# Design review: a helical minibinder against cofilin

Target, the actin-binding protein cofilin: MSSGVGVNVECLQAFEELKLRKKYKYIIFKMSDNLKEVVVEKTAETSTYPEFLENLPADEPRYAVYDFDYEKPGDGQRNKITFYSWTPDTSKIRQKMVYASSKDAIRRQLVGIAVEMQGTDLSEVDYDSVLEKASRFSTA

Starting binder, 82 residues: GLEALLRLRRYLIRKGKEKDEKLKAHIAKLQRKIARAGGAEARDLKFRLMLVQRNLAIVRRFFPESIPEAEEMIAEARRRQQ

Predicted starting complex, target first:
Amino acid sequence: MSSGVGVNVECLQAFEELKLRKKYKYIIFKMSDNLKEVVVEKTAETSTYPEFLENLPADEPRYAVYDFDYEKPGDGQRNKITFYSWTPDTSKIRQKMVYASSKDAIRRQLVGIAVEMQGTDLSEVDYDSVLEKASRFSTA
Amino acid sequence: GLEALLRLRRYLIRKGKEKDEKLKAHIAKLQRKIARAGGAEARDLKFRLMLVQRNLAIVRRFFPESIPEAEEMIAEARRRQQ
């Protein structure tokens, strides 16, 4: 259906700055107005986690990445790059379908994602939900 | 068709109930954490609580609670498409 969706080069450029240079704390992506490609909507160099969540629209889907820092008891600080497919249940069905079918186009380009989150409401992507998933796969 | 409208009606009510219960449970969890927290942790938890409370309010405005309300939502949506 949306198998021909492109990914604007700025998406990968911003992601590499987050991953390799720690320039961004998060990046929010959206579909372009003509629905032909994923584009960067917003970047932030600093943020708390709730400040990041505040930027996810209540009635529109988005993709995002967040440079998630957390502490594991007895183990000190840890970091995992977290990807979000934000498709709130209060958004339009056609938008949800476009984002669901376009996810693989952006996701496969983002090498280094350690945690993936699907969010249909804020409880699914709250700090504790991400922490639980990040901790579950941090035995290495 | 009629079958699709009946499925949409049931979906809207069920989804709304599911989201309401889930968000209320999460709010209760955050409230318990706030009761035991202080300082910066408490401020962070209160911000998270506010965001989830806003999400619940939006869910309650969006989803119908009854079959007549769901039918009115569907009828209004169809009028806008004309």

The site is largely acidic. The binder's first helix meets cofilin's Asp89, Asp121, Glu124, Asp126 and Asp128, mostly through lysines. Its second helix lies across cofilin's Pro50, Glu51 and Glu54 and reaches Leu122 and Thr90.

Nothing here is measured: both structures and outcomes are computational predictions. Each round makes replacements in the parent, the best design so far.

## Round 1

I58L and V59R alter neighbors on the second helix. Ile58 rests against cofilin's Ala58 and Thr90, while Val59 only grazes Thr90. The variant ranks far worse and is dropped.

Leu58 keeps the same partners and Arg59 gains a salt bridge to target Asp89, while binder Lys22 loses its packing against Glu124. These contacts do not explain so large a decline.

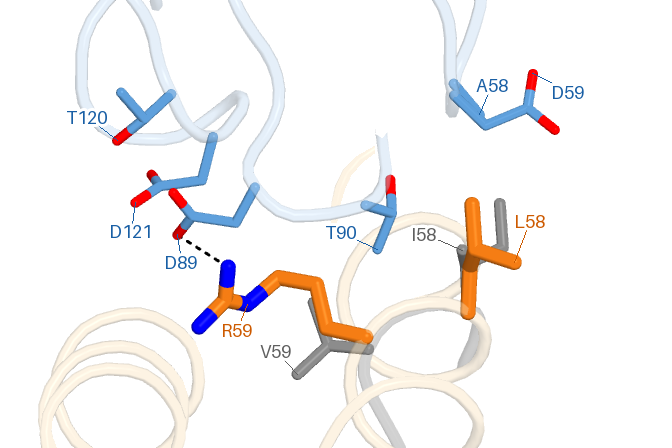
I58L and V59R, with old side chains in gray, new ones in orange and target residues, including Ala58, Asp89 and Thr90, in blue. The close-ups each come from a single predicted structure, whose polar contacts are dashed; the description keeps to bonds found in a majority of the models.

## Round 2

K15R, K22E, H26Y and K29M all fall on the first helix. Lys15 touches cofilin's Asp89, Lys22 pairs with its Asp121 and Glu124, His26 hydrogen-bonds to its Asp126, and Lys29 brushes its Asp128. Predicted affinity falls sharply, so the parent stays.

No reliable bound arrangement emerges. K22E is the likeliest cause, since it puts a negative charge beside two target carboxylates, but it is not tested alone.

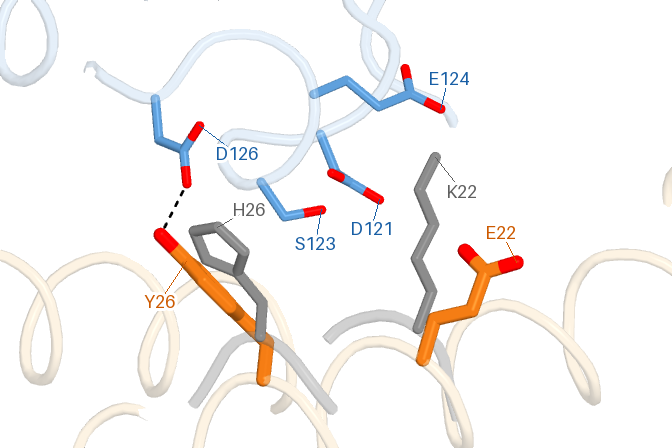
H26Y and K22E beside cofilin's Asp121, Ser123, Glu124 and Asp126.

## Round 3

R10E, E21K and R43E reverse charges away from the interface, and V59L enlarges the valine near target Thr90. The calculation disfavors the set, which is discarded.

Leu59 reaches cofilin's Asp89, and binder Lys22 stops packing against Glu124. The binder's reduced positive charge may suit this acidic site less well.

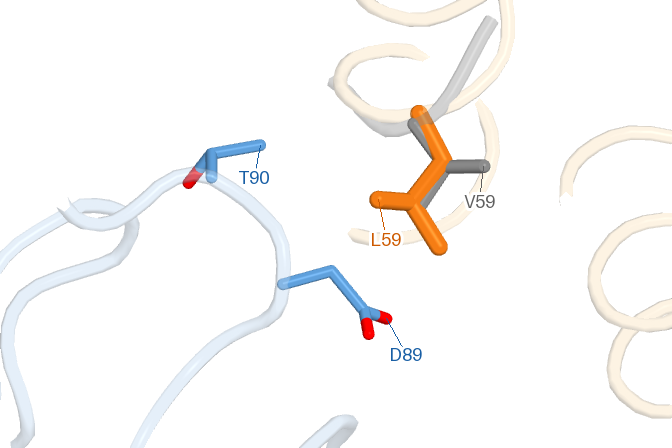
V59L with cofilin's Asp89 and Thr90.

## Round 4

This round combines K15E, H26R, F47L and R54Q. Lys15 meets target Asp89, His26 meets target Ser123 and Asp126, Phe47 covers the patch around target Pro50, and Arg54 pairs with target Glu54. By the model, the variant is far less likely to bind, and the parent stands.

The binder cannot be placed with confidence. Plausibly, Glu15 repels Asp89 while neutral Gln54 gives up a salt bridge.

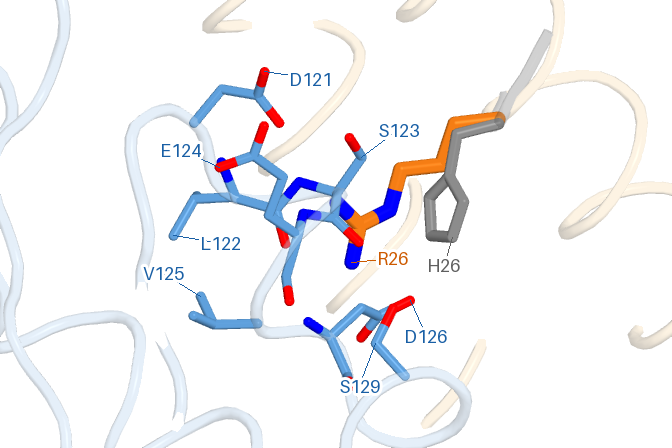
H26R, overlaid on the parent's pose, near cofilin's Ser123, Glu124 and Asp126.

## Round 5

The replacements are Y11F, H26Y, F47H and V59L. Tyr11 skims cofilin's Asp89 and Lys96, and Val59 its Thr90. His26 bonds to its Asp126, and Phe47 lies on its Pro50, Glu51 and Glu54. The result ranks worse and is not kept.

Tyr26 preserves the histidine's contacts, Phe11 and Leu59 offer little, and binder Lys29 gains a salt bridge to Asp128. Target Glu54, however, loses both its packing with position 47 and its bridge to binder Arg54, which may outweigh that gain.

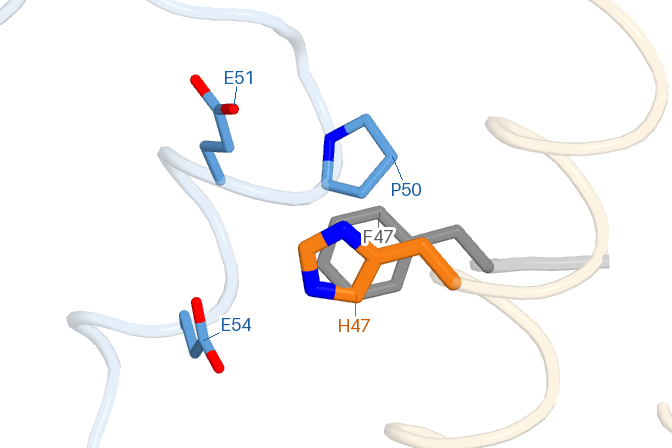
F47H against cofilin's Pro50, Glu51 and Glu54.

## Round 6

L23P, K33E and D44G replace a leucine resting on target Asp121, a lysine paired with target Asp128 and an aspartate at the edge of target Pro50. The calculation strongly disfavors them, leaving the parent in place.

The modelled complex is too uncertain to read. Proline and glycine both tend to destabilize helices, and Glu33 would face a like charge, so any of them could contribute.

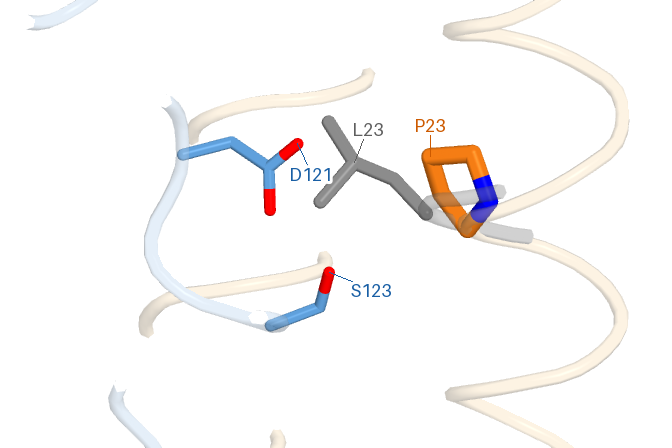
L23P, superimposed on the parent's pose, with cofilin's Asp121 and Ser123.

## Round 7

L30V shortens a residue in slight contact with cofilin's Asp126, and R54L replaces the arginine paired with its Glu54. Predicted affinity falls steeply, and neither is retained.

No dependable pose is found. Losing the salt bridge is one possible reason, and valine's weaker preference for helices is another.

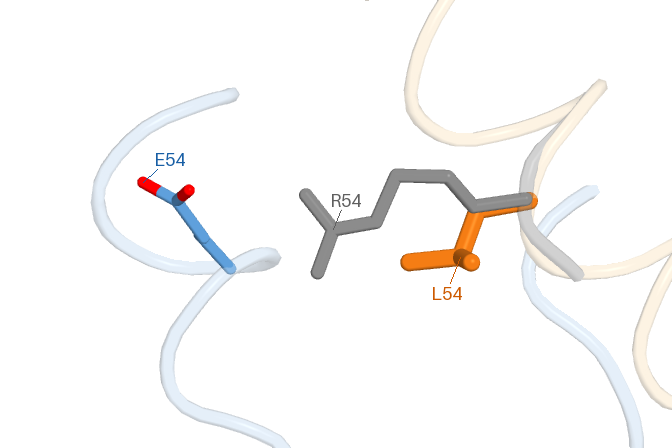
R54L, laid onto the parent's pose, opposite cofilin's Glu54.

## Round 8

K29M, A42R, F47W and V52I come together. Lys29 lightly touches target Asp128, Phe47 covers target Pro50, Glu51 and Glu54, and Ala42 and Val52 have no lasting contact. This variant ranks better and becomes the parent.

Met29 packs against Asp128, Trp47 adds a hydrogen bond to Glu54, and Ile52 reaches target Leu122, while Arg42 stays free. Binder Asp44 and Arg48 also settle against Pro50 and Asp126, respectively. Fuller packing probably helps, though no single replacement can be credited.

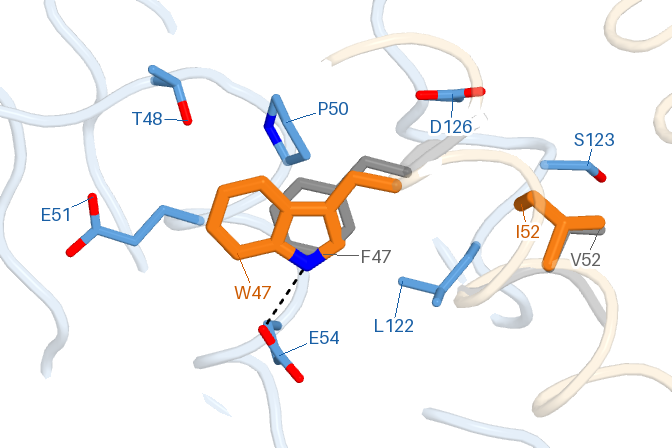
F47W and V52I among cofilin's Pro50, Glu51, Glu54 and Leu122.

## Round 9

L8R and V59L change two residues that make no consistent contact with cofilin in this parent. Predicted affinity rises, and both are carried forward.

Arg8 has no stable partner, and Leu59 only brushes target Asp89, Thr90 and Asp121. Binder Leu23 gains packing against Ser123, while Lys19 loses packing against Asp89. The contacts explain little, although extra positive charge may attract the acidic site from a distance.

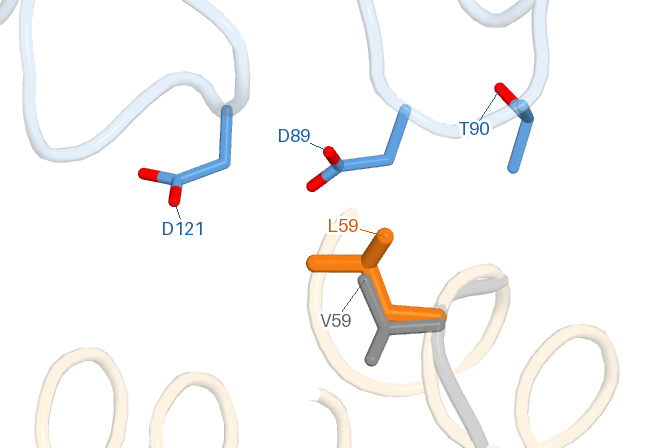
V59L near cofilin's Asp89, Thr90 and Asp121.

## Round 10

K15R replaces a lysine now salt-bridged to target Asp89, while E41T and P64A lie outside the interface. The calculation favors the variant, making it the parent.

Arg15 keeps the bridge and adds a hydrogen bond to target Thr120. Binder Leu59 settles onto Thr90, though Phe62 and Phe63 leave Asp89. Arginine's broad guanidinium group can serve two partners, but removing an acid or a helical proline could also account for the gain.

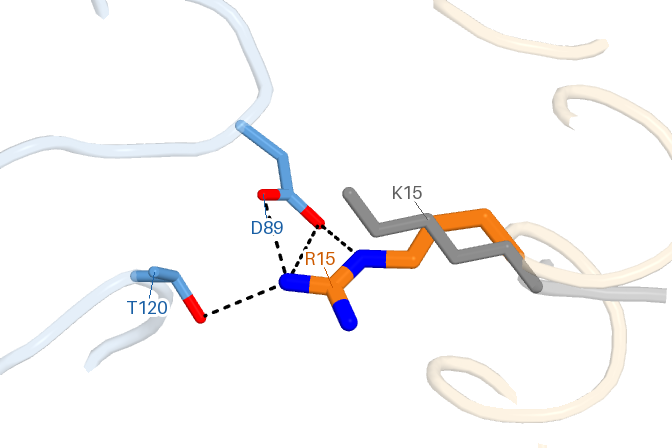
K15R with cofilin's Asp89 and Thr120.

## Round 11

The set is H26N, K33H, R48K and I58T. His26 bonds to cofilin's Asp126, Lys33 pairs with its Asp128, and Arg48 bridges both acids while lying against its Pro50 and Tyr127. Ile58 grazes its Ala58 and Thr90. The design is much less likely to bind, by the model, and is set aside.

Asn26 retains only target Ser123, His33 disengages, Lys48 keeps only Asp126, and Thr58 rests on Thr90. Both bridges to Asp128 disappear, a likely part of the cost.

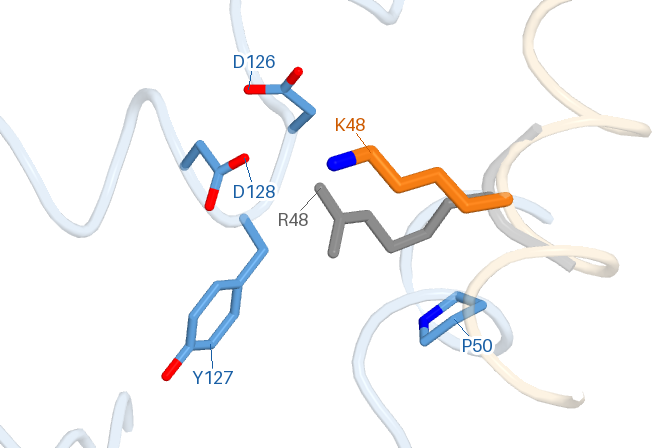
R48K beside cofilin's Pro50, Asp126, Tyr127 and Asp128.

## Round 12

H26Y and W47H exchange rings that hydrogen-bond to target Asp126 and Glu54, respectively. The ranking is about level, so the parent remains.

Both new rings preserve those bonds. Binder Ile52 and Ile58 gain packing, while Arg54 loses its salt bridge and Leu59 leaves target Thr90. Positions 26 and 47 appear to accept other aromatic rings, and the Arg54 bridge seems dispensable in this setting.

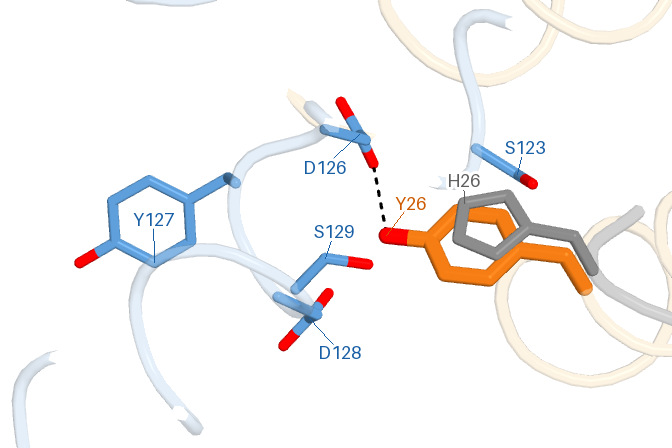
H26Y near cofilin's Ser123, Asp126 and Asp128.

## Round 13

R8E reverses a charge at the fringe of target Ile93, and R48K changes the arginine spanning target Asp126 and Asp128. The pair ranks far worse and is rejected.

The prediction gives no trustworthy placement. Reduced positive charge and lysine's narrower hydrogen-bonding reach could both matter, and their effects cannot be separated.

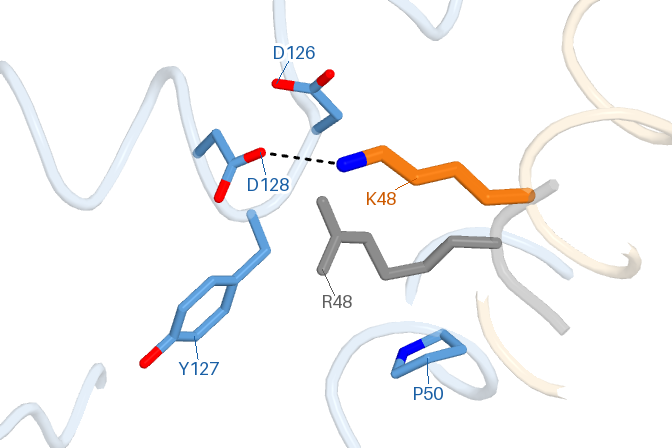
R48K with cofilin's Pro50, Asp126, Tyr127 and Asp128.

## Round 14

E3R, I13V and G16S affect residues with no regular target partner. W47F changes the ring that covers cofilin's Pro50 and Glu51 and bonds to its Glu54. Predicted affinity hardly moves, and the parent is kept.

Phe47 packs against all three without the hydrogen bond, and binder Leu51 loses touch with target Leu53. Ring packing may therefore matter more than that bond. The positive charge added at position 3 brings no evident benefit here.

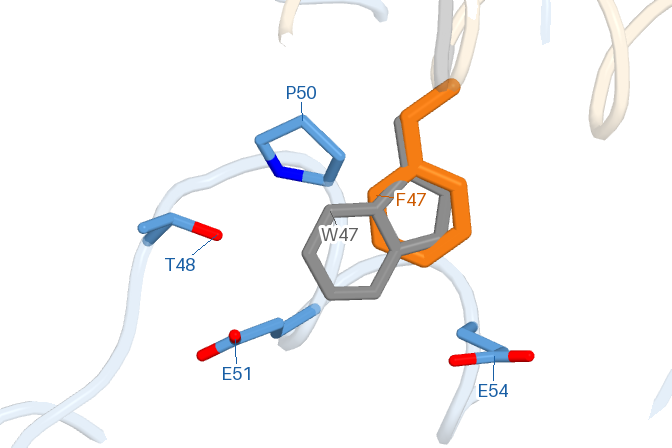
W47F over cofilin's Thr48, Pro50, Glu51 and Glu54.

## Round 15

K22R and R48K swap one basic residue for another. Lys22 bridges target Asp121 and Glu124, and Arg48 bridges target Asp126 and Asp128. The variant is heavily disfavored by the calculation and goes no further.

Arg22 now merely skims cofilin's Ser123, and Lys48 its Tyr127. Both positions lose their salt bridges at unchanged net charge, suggesting that side-chain geometry matters as well as charge.

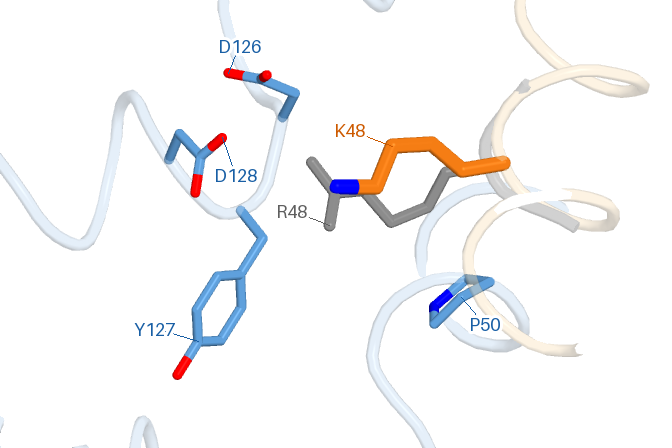
R48K alongside cofilin's Pro50, Asp126, Tyr127 and Asp128.

## Round 16

R48Q neutralizes the arginine paired with target Asp126 and Asp128, and M50K replaces a methionine that brushes target Glu54. By the model, binding is about as likely as before, and the parent is unchanged.

Gln48 lies against cofilin's Pro50 and Leu53 and hydrogen-bonds to the backbone of its Tyr127. Lys50 finds no steady partner but restores the net charge. Together these may compensate for the lost salt bridges.

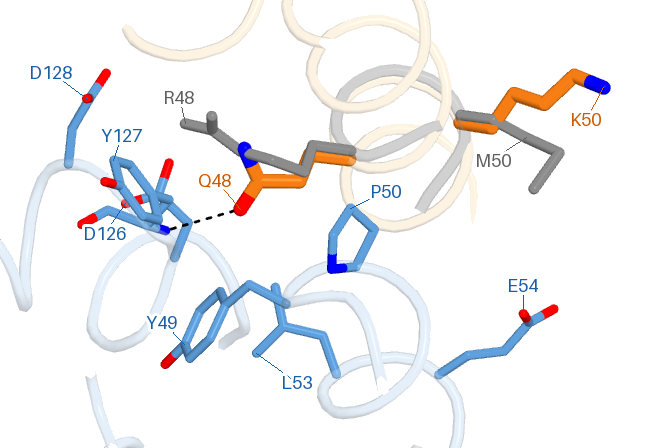
R48Q and M50K near cofilin's Pro50, Leu53, Glu54 and Tyr127.

## Round 17

D44E, W47R, N55Q and F62H run along the second helix. Asp44 and Trp47 touch cofilin's Pro50, Asn55 bonds to its Leu122 backbone, and Phe62 rests on its Thr90. Predicted affinity falls, so the parent holds.

Arg47 forms salt bridges with target Glu51 and Glu54, Gln55 keeps the backbone bond, and Glu44 and His62 keep their partners. However, binder Leu51, Arg54 and Leu59 lose their links to target Leu53, Glu54 and Thr90, respectively. The new ion pairs apparently do not repay these losses.

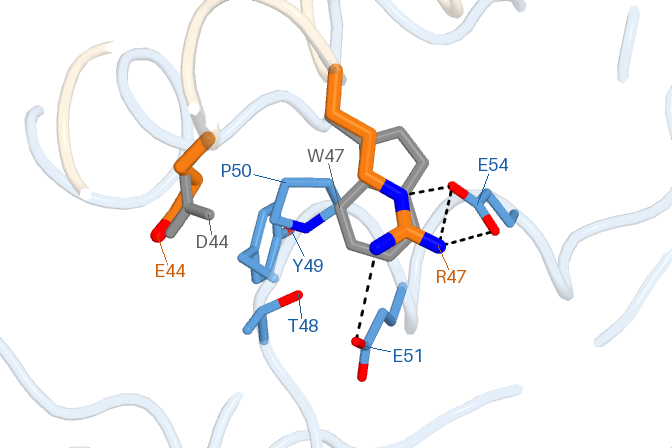
W47R and D44E beside cofilin's Pro50, Glu51 and Glu54.

## The resulting design

The best design comes from round 10 and ranks far better than the start, with a confidently predicted interface. It carries L8R, K15R, K29M, E41T, A42R, F47W, V52I, V59L and P64A.

Final sequence: GLEALLRRRRYLIRRGKEKDEKLKAHIAMLQRKIARAGGATRRDLKWRLMLIQRNLAILRRFFAESIPEAEEMIAEARRRQQ

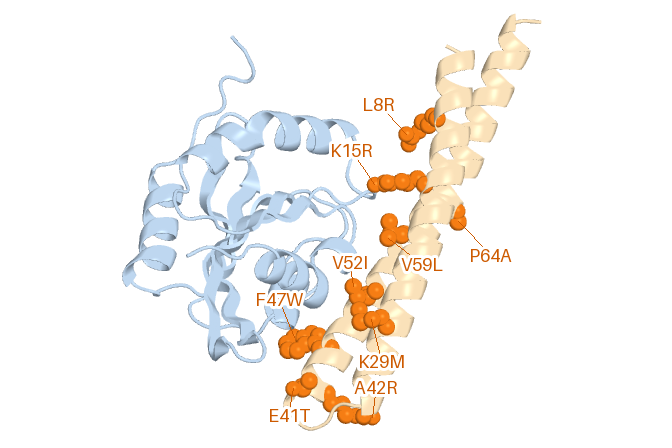
The whole final complex, with cofilin in pale blue, the binder in pale orange and side chains that differ from the start as orange spheres.

## What cofilin wants from a binder

On the first helix, the predictions favor basic side chains facing the target's acids: Arg15 at Asp89, Lys19 and Lys22 at Asp121 and Glu124, and Lys33 at Asp128. Binder Leu23 and Met29 add packing, and position 26 suits a ring that can hydrogen-bond to target Asp126, either histidine or tyrosine.

On the second helix, they favor an aromatic residue at 47 over target Pro50, supported by nonpolar Leu51, Ile52, Leu59 and Phe62. Binder Asn55 bonds to the target's Leu122 backbone, and Arg54 pairs with its Glu54. Position 48 suits arginine and tolerates glutamine alongside M50K, whereas every variant with lysine there ranks far worse.

The calculations argue against acids at binder positions 8, 15, 22 and 33, helix breakers within the interface, and neutral replacements for Arg54. All these warnings come from combined replacements, so individual blame remains an inference. A new salt bridge does not by itself ensure higher predicted affinity, and is best judged alongside the contacts lost around it.